# Antibody Fv design against a Weissella MmcQ/YjbR family DNA-binding protein

Target sequence: MSSDELMILVEDTIKAKLVYPFNAGNMHSKIIYHVYENERNDKMIAMVYEVKNKVYINLKLTPEHVDQVVEIAGVSRGFHMSKRHWVTIDINNTDVSQAELVKMLHESERLIANF

Starting Fv: VH: EVKLEESGGGLVQPGGSMKLSCAASGFGYKAGYLDWVRQSPEKGLEWVAEIFSTRVIVAIHYAESVKGRFTVSRDDSKSSVYLQMNSLRAEDTGIYYCSGIVGEYWGQGTLVTVSA VL: QVVLTQSPGIMSASPGEKVTITCSASSSVHFFYWFQQKPGTSPKLWIYSARILESGVPARFRGSGSGTSYSLTISRMEAEDAATYYCQQSGKKPLTFGGGTKLEIK

Predicted structure:
């Protein structure tokens, strides 16, 4: 799955706006971070990025669910965000299926919507 | 608001065929995870099949008990998913639901009775 | 495939009584849900991610557990809580449900 295909999956799964807070304006980062925010409260739901030919997605889960899913190959605690509430998935090197990814995206969306 | 509505159930003899429809409305896009789930007094809730789709990718999986006999398809122009059931058996009798987005949405169900 | 075993199969509780329903998995699971179903209706998602109450679910409900052992607790039984409760796992193919727990009001 390419980063473009992953972005299509995210856009088809959750209602969010795509923003570039780490790449717009002052160009501080060489890595393109595709950030999906809740349209009403502007909080991050998901982030898609590519590093060294690996495609990653960051998602919010409950702390207990984070503790469970980091046991899955290719899932680690969140990069650049709270390690208690966020996970990072190496999407092409994980045992997480696309159906499971959709469920995790919906969980992140729901957790963020409740702010 | 997302709504799911099943149709196409009824009485059928063993060895017969039937096609169920799941009409989906209120989706802003067509990507998602949709399951066929059936319910009987003997087995309770039993997963039958899933369809995962994006605008270009469709992945379909079946329960072992129905593999080779049931086929899932979709028609995006009608916002519908179908379950074609062939070589029906008495144990396929039950209420068939379509269910979407991690069980967040369920239709009302359609009764399938397989009886001689 | 993962077998979910619910206990008890049937129980009765008086109004105000604490209720606990358990669901045991044959192997560790990563995605876990509870559904409520009343006669003549379709199942409703009740608790997702093992512990998060779906919108509109009364605060007297609680989900807990991880790995192979999960529970649904009602702190004080109400008449409207009489229903059948199903656990479900995903993340281990195929997707499976427990056999259900029928909860009746005394």

The site is mostly helical. The heavy chain meets the target around Ile8 to Thr13, the light chain meets Thr62 to Ile72, and both reach the helix spanning Gln98 to Arg110. Binder residues carry H: (heavy) or L: (light), target residues have no prefix, and numbering is sequential along each chain.

All structures and outcomes here come from computation, not from an assay. Each candidate is built on, and compared with, the best design so far, called the parent sequence.

## The surface around Arg110

The first candidate combines L:Y48K and L:E54Q. L:Tyr48 rests against Arg110, and L:Glu54 forms a salt bridge with it. Of the two designs, the better predicted binder is the parent sequence. L:Gln54 makes no lasting contact, and L:Lys48 puts a positive charge near Arg110, so repulsion probably replaces attraction.

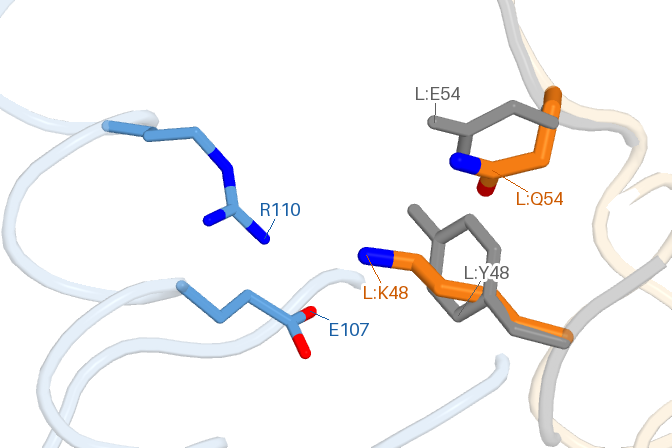
L:Y48K and L:E54Q near Glu107 and Arg110, with old side chains gray, new ones orange and target residues blue. The close-ups each come from a single predicted structure, whose polar contacts are dashed; some don't hold up in repeat predictions, and the text doesn't count them.

Next come H:V102T and L:Y48W, at residues touching Lys103 and Arg110 respectively. Predicted binding moves upward, and both swaps are kept. H:Thr102 still meets Lys103, while L:Trp48 covers Glu107 as well as Arg110. The broader ring may outweigh the loss of H:Glu104's salt bridge to Arg110, though neither swap is tested alone.

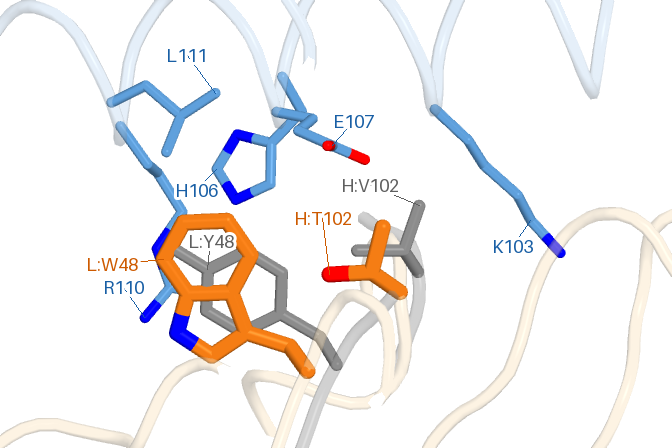
L:Y48W and H:V102T with Lys103, Glu107 and Arg110.

## The Asp12 and His65 patches

H:A31V and L:F31G replace an alanine against Thr13 and a ring against His65, Glu100 and Met104. With these swaps, binding is expected to weaken. H:Val31 finds no stable partner, L:Gly31 only grazes Glu100, and the Fv shifts. Losing the ring's packing is a plausible cause.

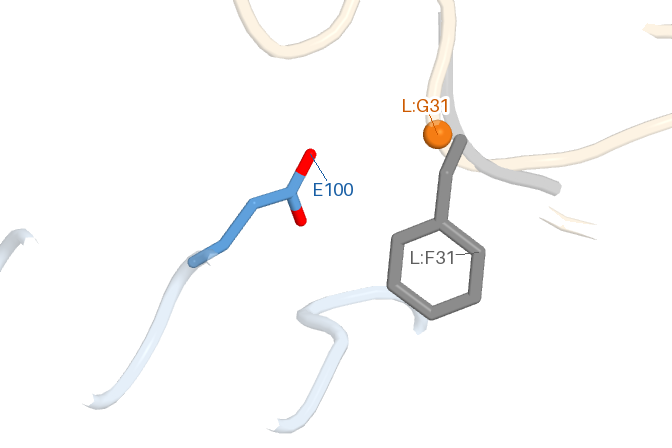
L:F31G beside Glu100.

H:R55S removes an arginine that lies against Ile8 and salt-bridges Asp12, while L:W48Y restores tyrosine where tryptophan covers Glu107 and Arg110. In predicted binding, the pair is a large step backward. No reliable bound arrangement emerges, so contacts cannot explain the drop.

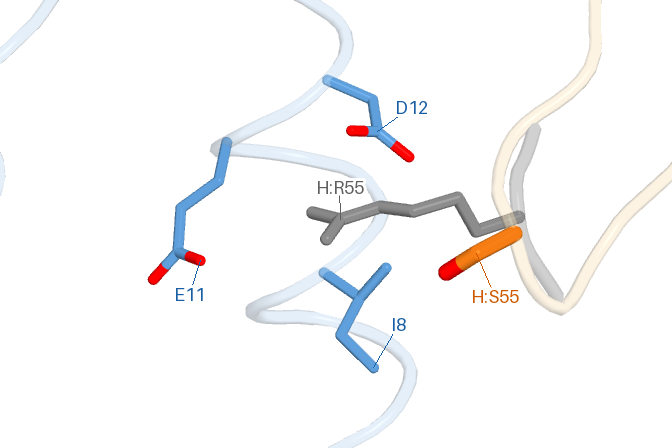
H:R55S with Ile8, Glu11 and Asp12.

H:R55K changes the same arginine, alongside L:L95A at a leucine with no regular target contact. Modelled engagement is comparable to that of the parent sequence, which stays. H:Lys55 keeps Ile8 but loses the salt bridge, and L:Ala95 remains unengaged. A long, positive side chain may suffice without that particular bridge.

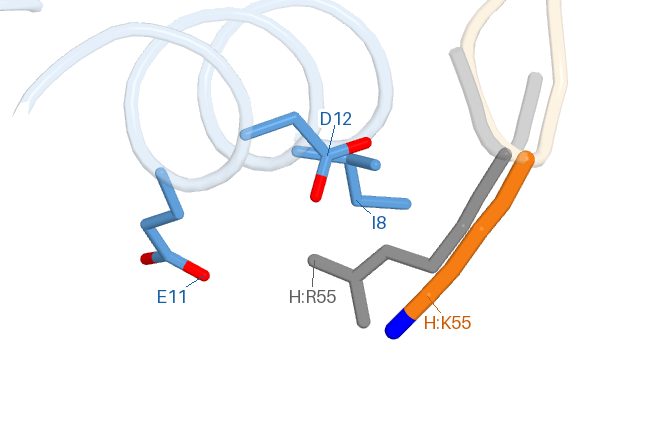
H:R55K with Ile8, Glu11 and Asp12.

L:W48Q and L:R51K alter the tryptophan on Glu107 and Arg110 and an arginine on Glu64. Between candidate and parent sequence, the prediction favors the parent. L:Lys51 still meets Glu64, but L:Gln48 scarcely reaches Arg110. The Fv shifts and loses hydrogen bonds to His65 and Glu107, suggesting that the ring helps seat the light chain.

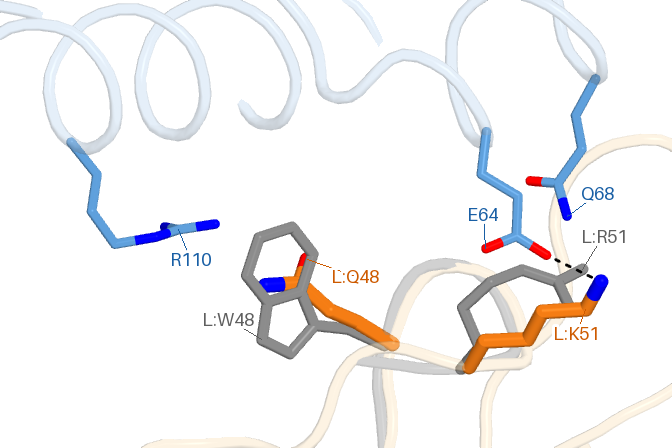
L:R51K and L:W48Q with Glu64, Gln68 and Arg110.

## CDR-L1, CDR-L3 and their neighbors

L:S28N changes a serine that just brushes Glu71. Predicted binding moves in neither direction, and the swap is not kept. L:Asn28 brushes Glu71 too, as suits a peripheral position.

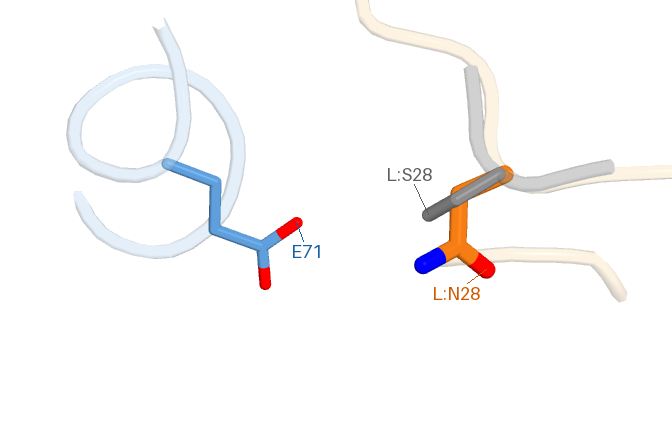
L:S28N beside Glu71.

H:Y33Q and L:F31W replace a tyrosine on Ala99 and the phenylalanine on His65, Glu100 and Met104. When both are applied, binding is predicted to weaken. L:Trp31 keeps those partners, adds Lys103 and hydrogen-bonds to Glu100, whereas H:Gln33 only skims Val102. Lost tyrosine packing or the tryptophan's bulk could be responsible.

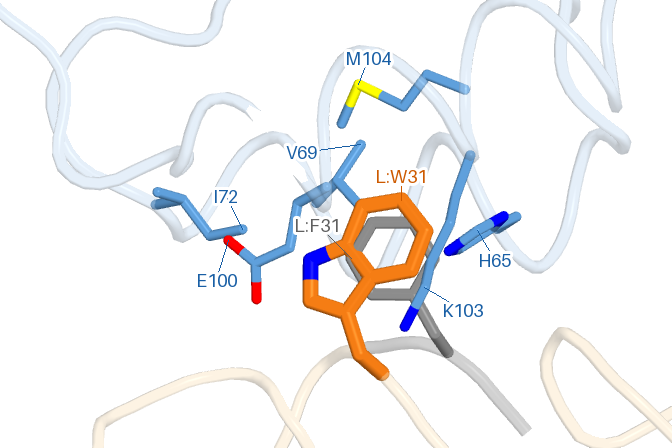
L:F31W among His65, Glu100, Lys103 and Met104.

L:S90G removes a serine that hydrogen-bonds to Lys103. For predicted binding this is neither gain nor loss, and serine stays. L:Gly90 bonds to Lys103 through its backbone, which may make the hydroxyl dispensable.

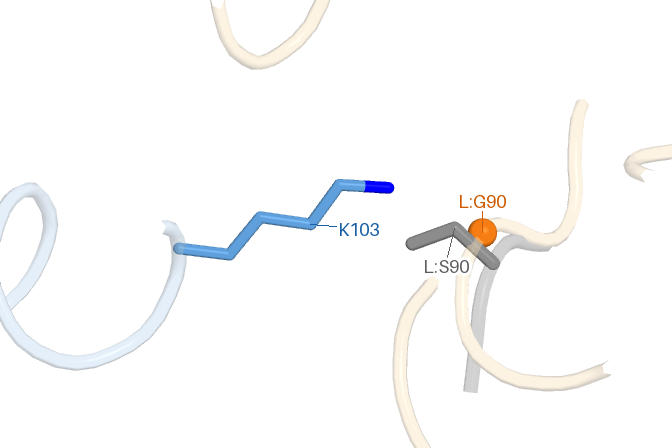
L:S90G beside Lys103.

L:H30R replaces a histidine that touches Gln68 and Ile72 and makes a backbone hydrogen bond to His65. Modelled engagement improves, and the swap joins the parent sequence. L:Arg30 retains His65 and Ile72 and forms a salt bridge with Glu100. Its reach and positive charge probably explain the gain.

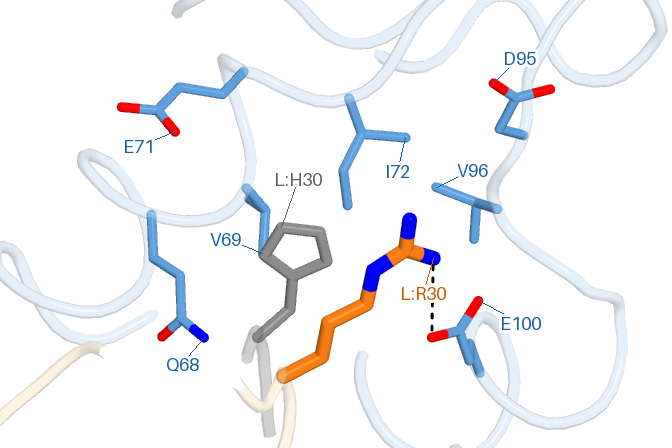
L:H30R with Gln68, Ile72 and Glu100.

## The heavy-chain loops

H:K30H and H:R55Y change two residues touching Asp12. The arginine also meets Ile8 and holds Asp12 by a salt bridge and a backbone hydrogen bond. Of the two designs, the parent sequence is by far the better predicted binder. H:His30 stays on Asp12, but H:Tyr55 hardly reaches Ile8 or Asp12. Withdrawing positive charge from this acidic patch is a likely cost.

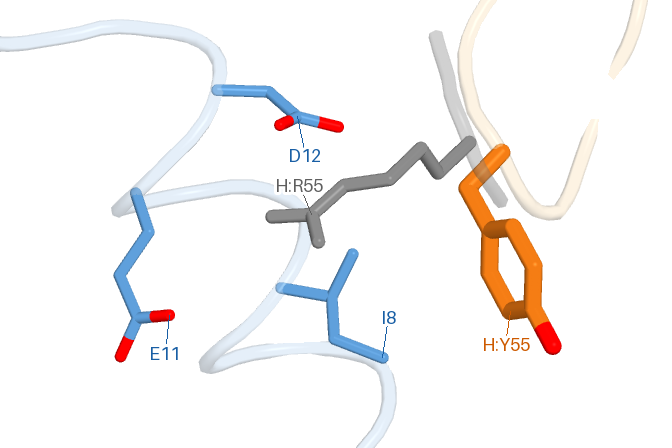
H:R55Y with Ile8, Glu11 and Asp12.

H:Y29R and H:F52L replace a tyrosine that now has no steady partner and a phenylalanine on Gln98, Ala99 and Val102. Predicted binding goes up, and both swaps carry forward. H:Arg29 hydrogen-bonds to the Glu11 backbone, H:Leu52 keeps Gln98 and Val102, and H:Ile101 gains Val102 and Lys103. The new bond, a closer fit around the smaller leucine, or both may help.

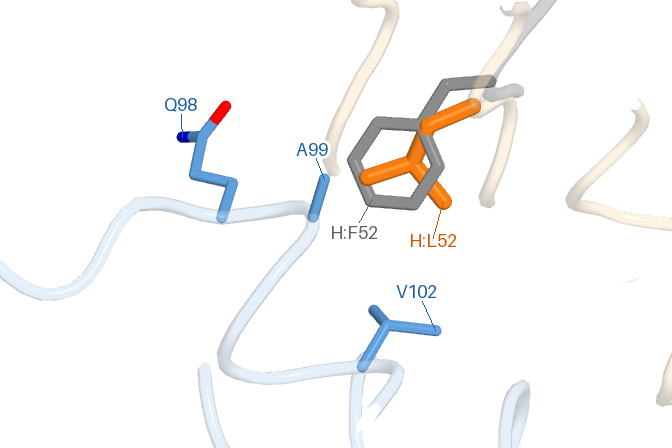
H:F52L with Gln98, Ala99 and Val102.

## The charged patches at Glu100, Arg110 and Asp12

L:R30L replaces the arginine that contacts His65 and Ile72 and pairs with Glu100. With this swap, binding is expected to weaken. L:Leu30 keeps all three partners and adds Val69, but cannot form the salt bridge. Charge therefore seems more useful here than extra hydrophobic packing.

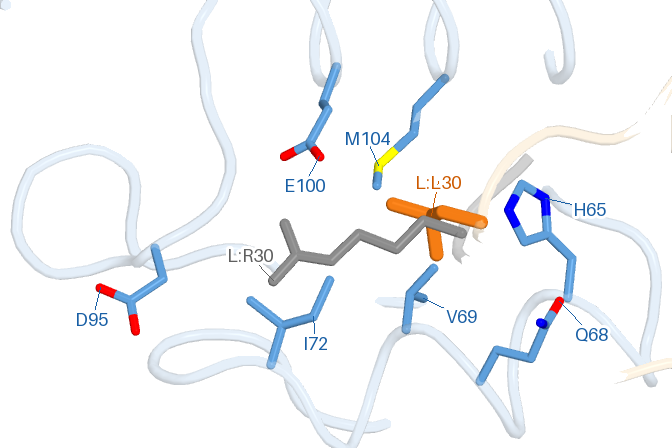
L:R30L with His65, Val69, Ile72 and Glu100.

H:V56P and L:W48Y change a valine on Glu5, Ile8 and Leu9 and the tryptophan, now on Arg110 and Leu111. Together they are a large predicted setback. H:Pro56 only grazes Glu5, L:Tyr48 keeps just Arg110, and heavy-chain hydrogen bonds to Glu11 and Lys103 disappear. Reduced packing at both sites may contribute, and proline may also distort its loop.

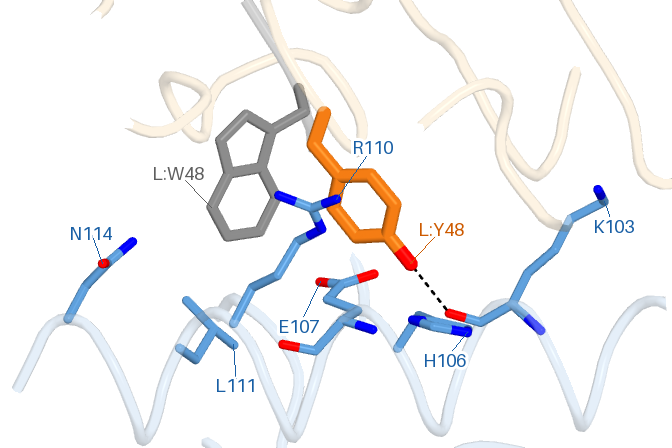
L:W48Y with Glu107, Arg110 and Leu111.

H:R55V and L:W48E replace the arginine on Ile8 and Asp12 and the tryptophan on Arg110 and Leu111. Modelled engagement is greatly reduced. L:Glu48 salt-bridges Arg110 but loses Leu111, H:Val55 scarcely meets its patch, and neighboring H:Thr54 and H:Val56 leave Leu9. New charge pairs, including H:Arg29 with Asp12, apparently cannot make up for these losses.

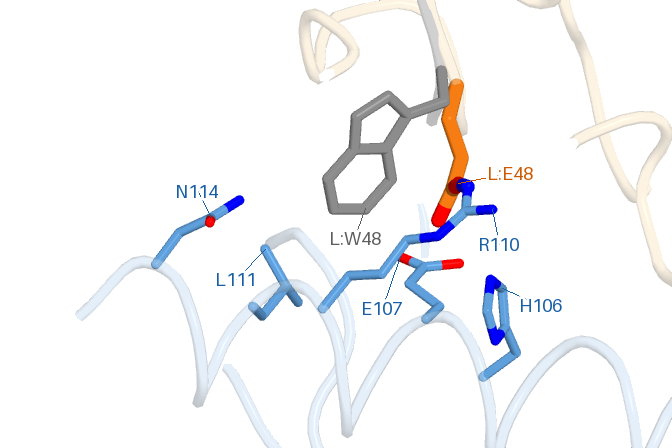
L:W48E with Glu107, Arg110 and Leu111.

## The whole interface

The best design carries H:Y29R, H:F52L, H:V102T, L:H30R and L:Y48W. It is predicted to bind far better than the starting Fv, with a confidently modelled interface.

Final Fv: VH: EVKLEESGGGLVQPGGSMKLSCAASGFGRKAGYLDWVRQSPEKGLEWVAEILSTRVIVAIHYAESVKGRFTVSRDDSKSSVYLQMNSLRAEDTGIYYCSGITGEYWGQGTLVTVSA VL: QVVLTQSPGIMSASPGEKVTITCSASSSVRFFYWFQQKPGTSPKLWIWSARILESGVPARFRGSGSGTSYSLTISRMEAEDAATYYCQQSGKKPLTFGGGTKLEIK

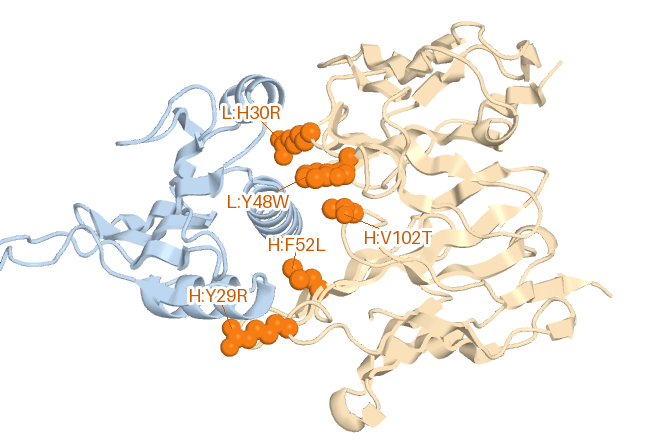
The final complex, with the target pale blue, the binder pale orange and side chains that differ from the start as orange spheres.

The predictions favor long, positive side chains facing the target's acidic patches: L:Arg30 at Glu100, and arginine or lysine at H:55 beside Ile8 and Asp12. Around Arg110 they favor the broad ring of L:Trp48, with acidic L:Glu54 nearby. Packing comes from aromatic L:Phe31 and H:Tyr33 and compact H:Val56, while H:Arg29 and H:Leu52 are favored as a pair. The evidence is clearest for L:Arg30, since the other preferences rest on paired swaps.

L:28, L:90 and L:95 tolerate the replacements tried. The predictions disfavor candidates that remove the charge at L:30 or H:55, shrink L:Trp48, place lysine beside Arg110, strip the ring from L:31 or H:33, or put proline at H:56.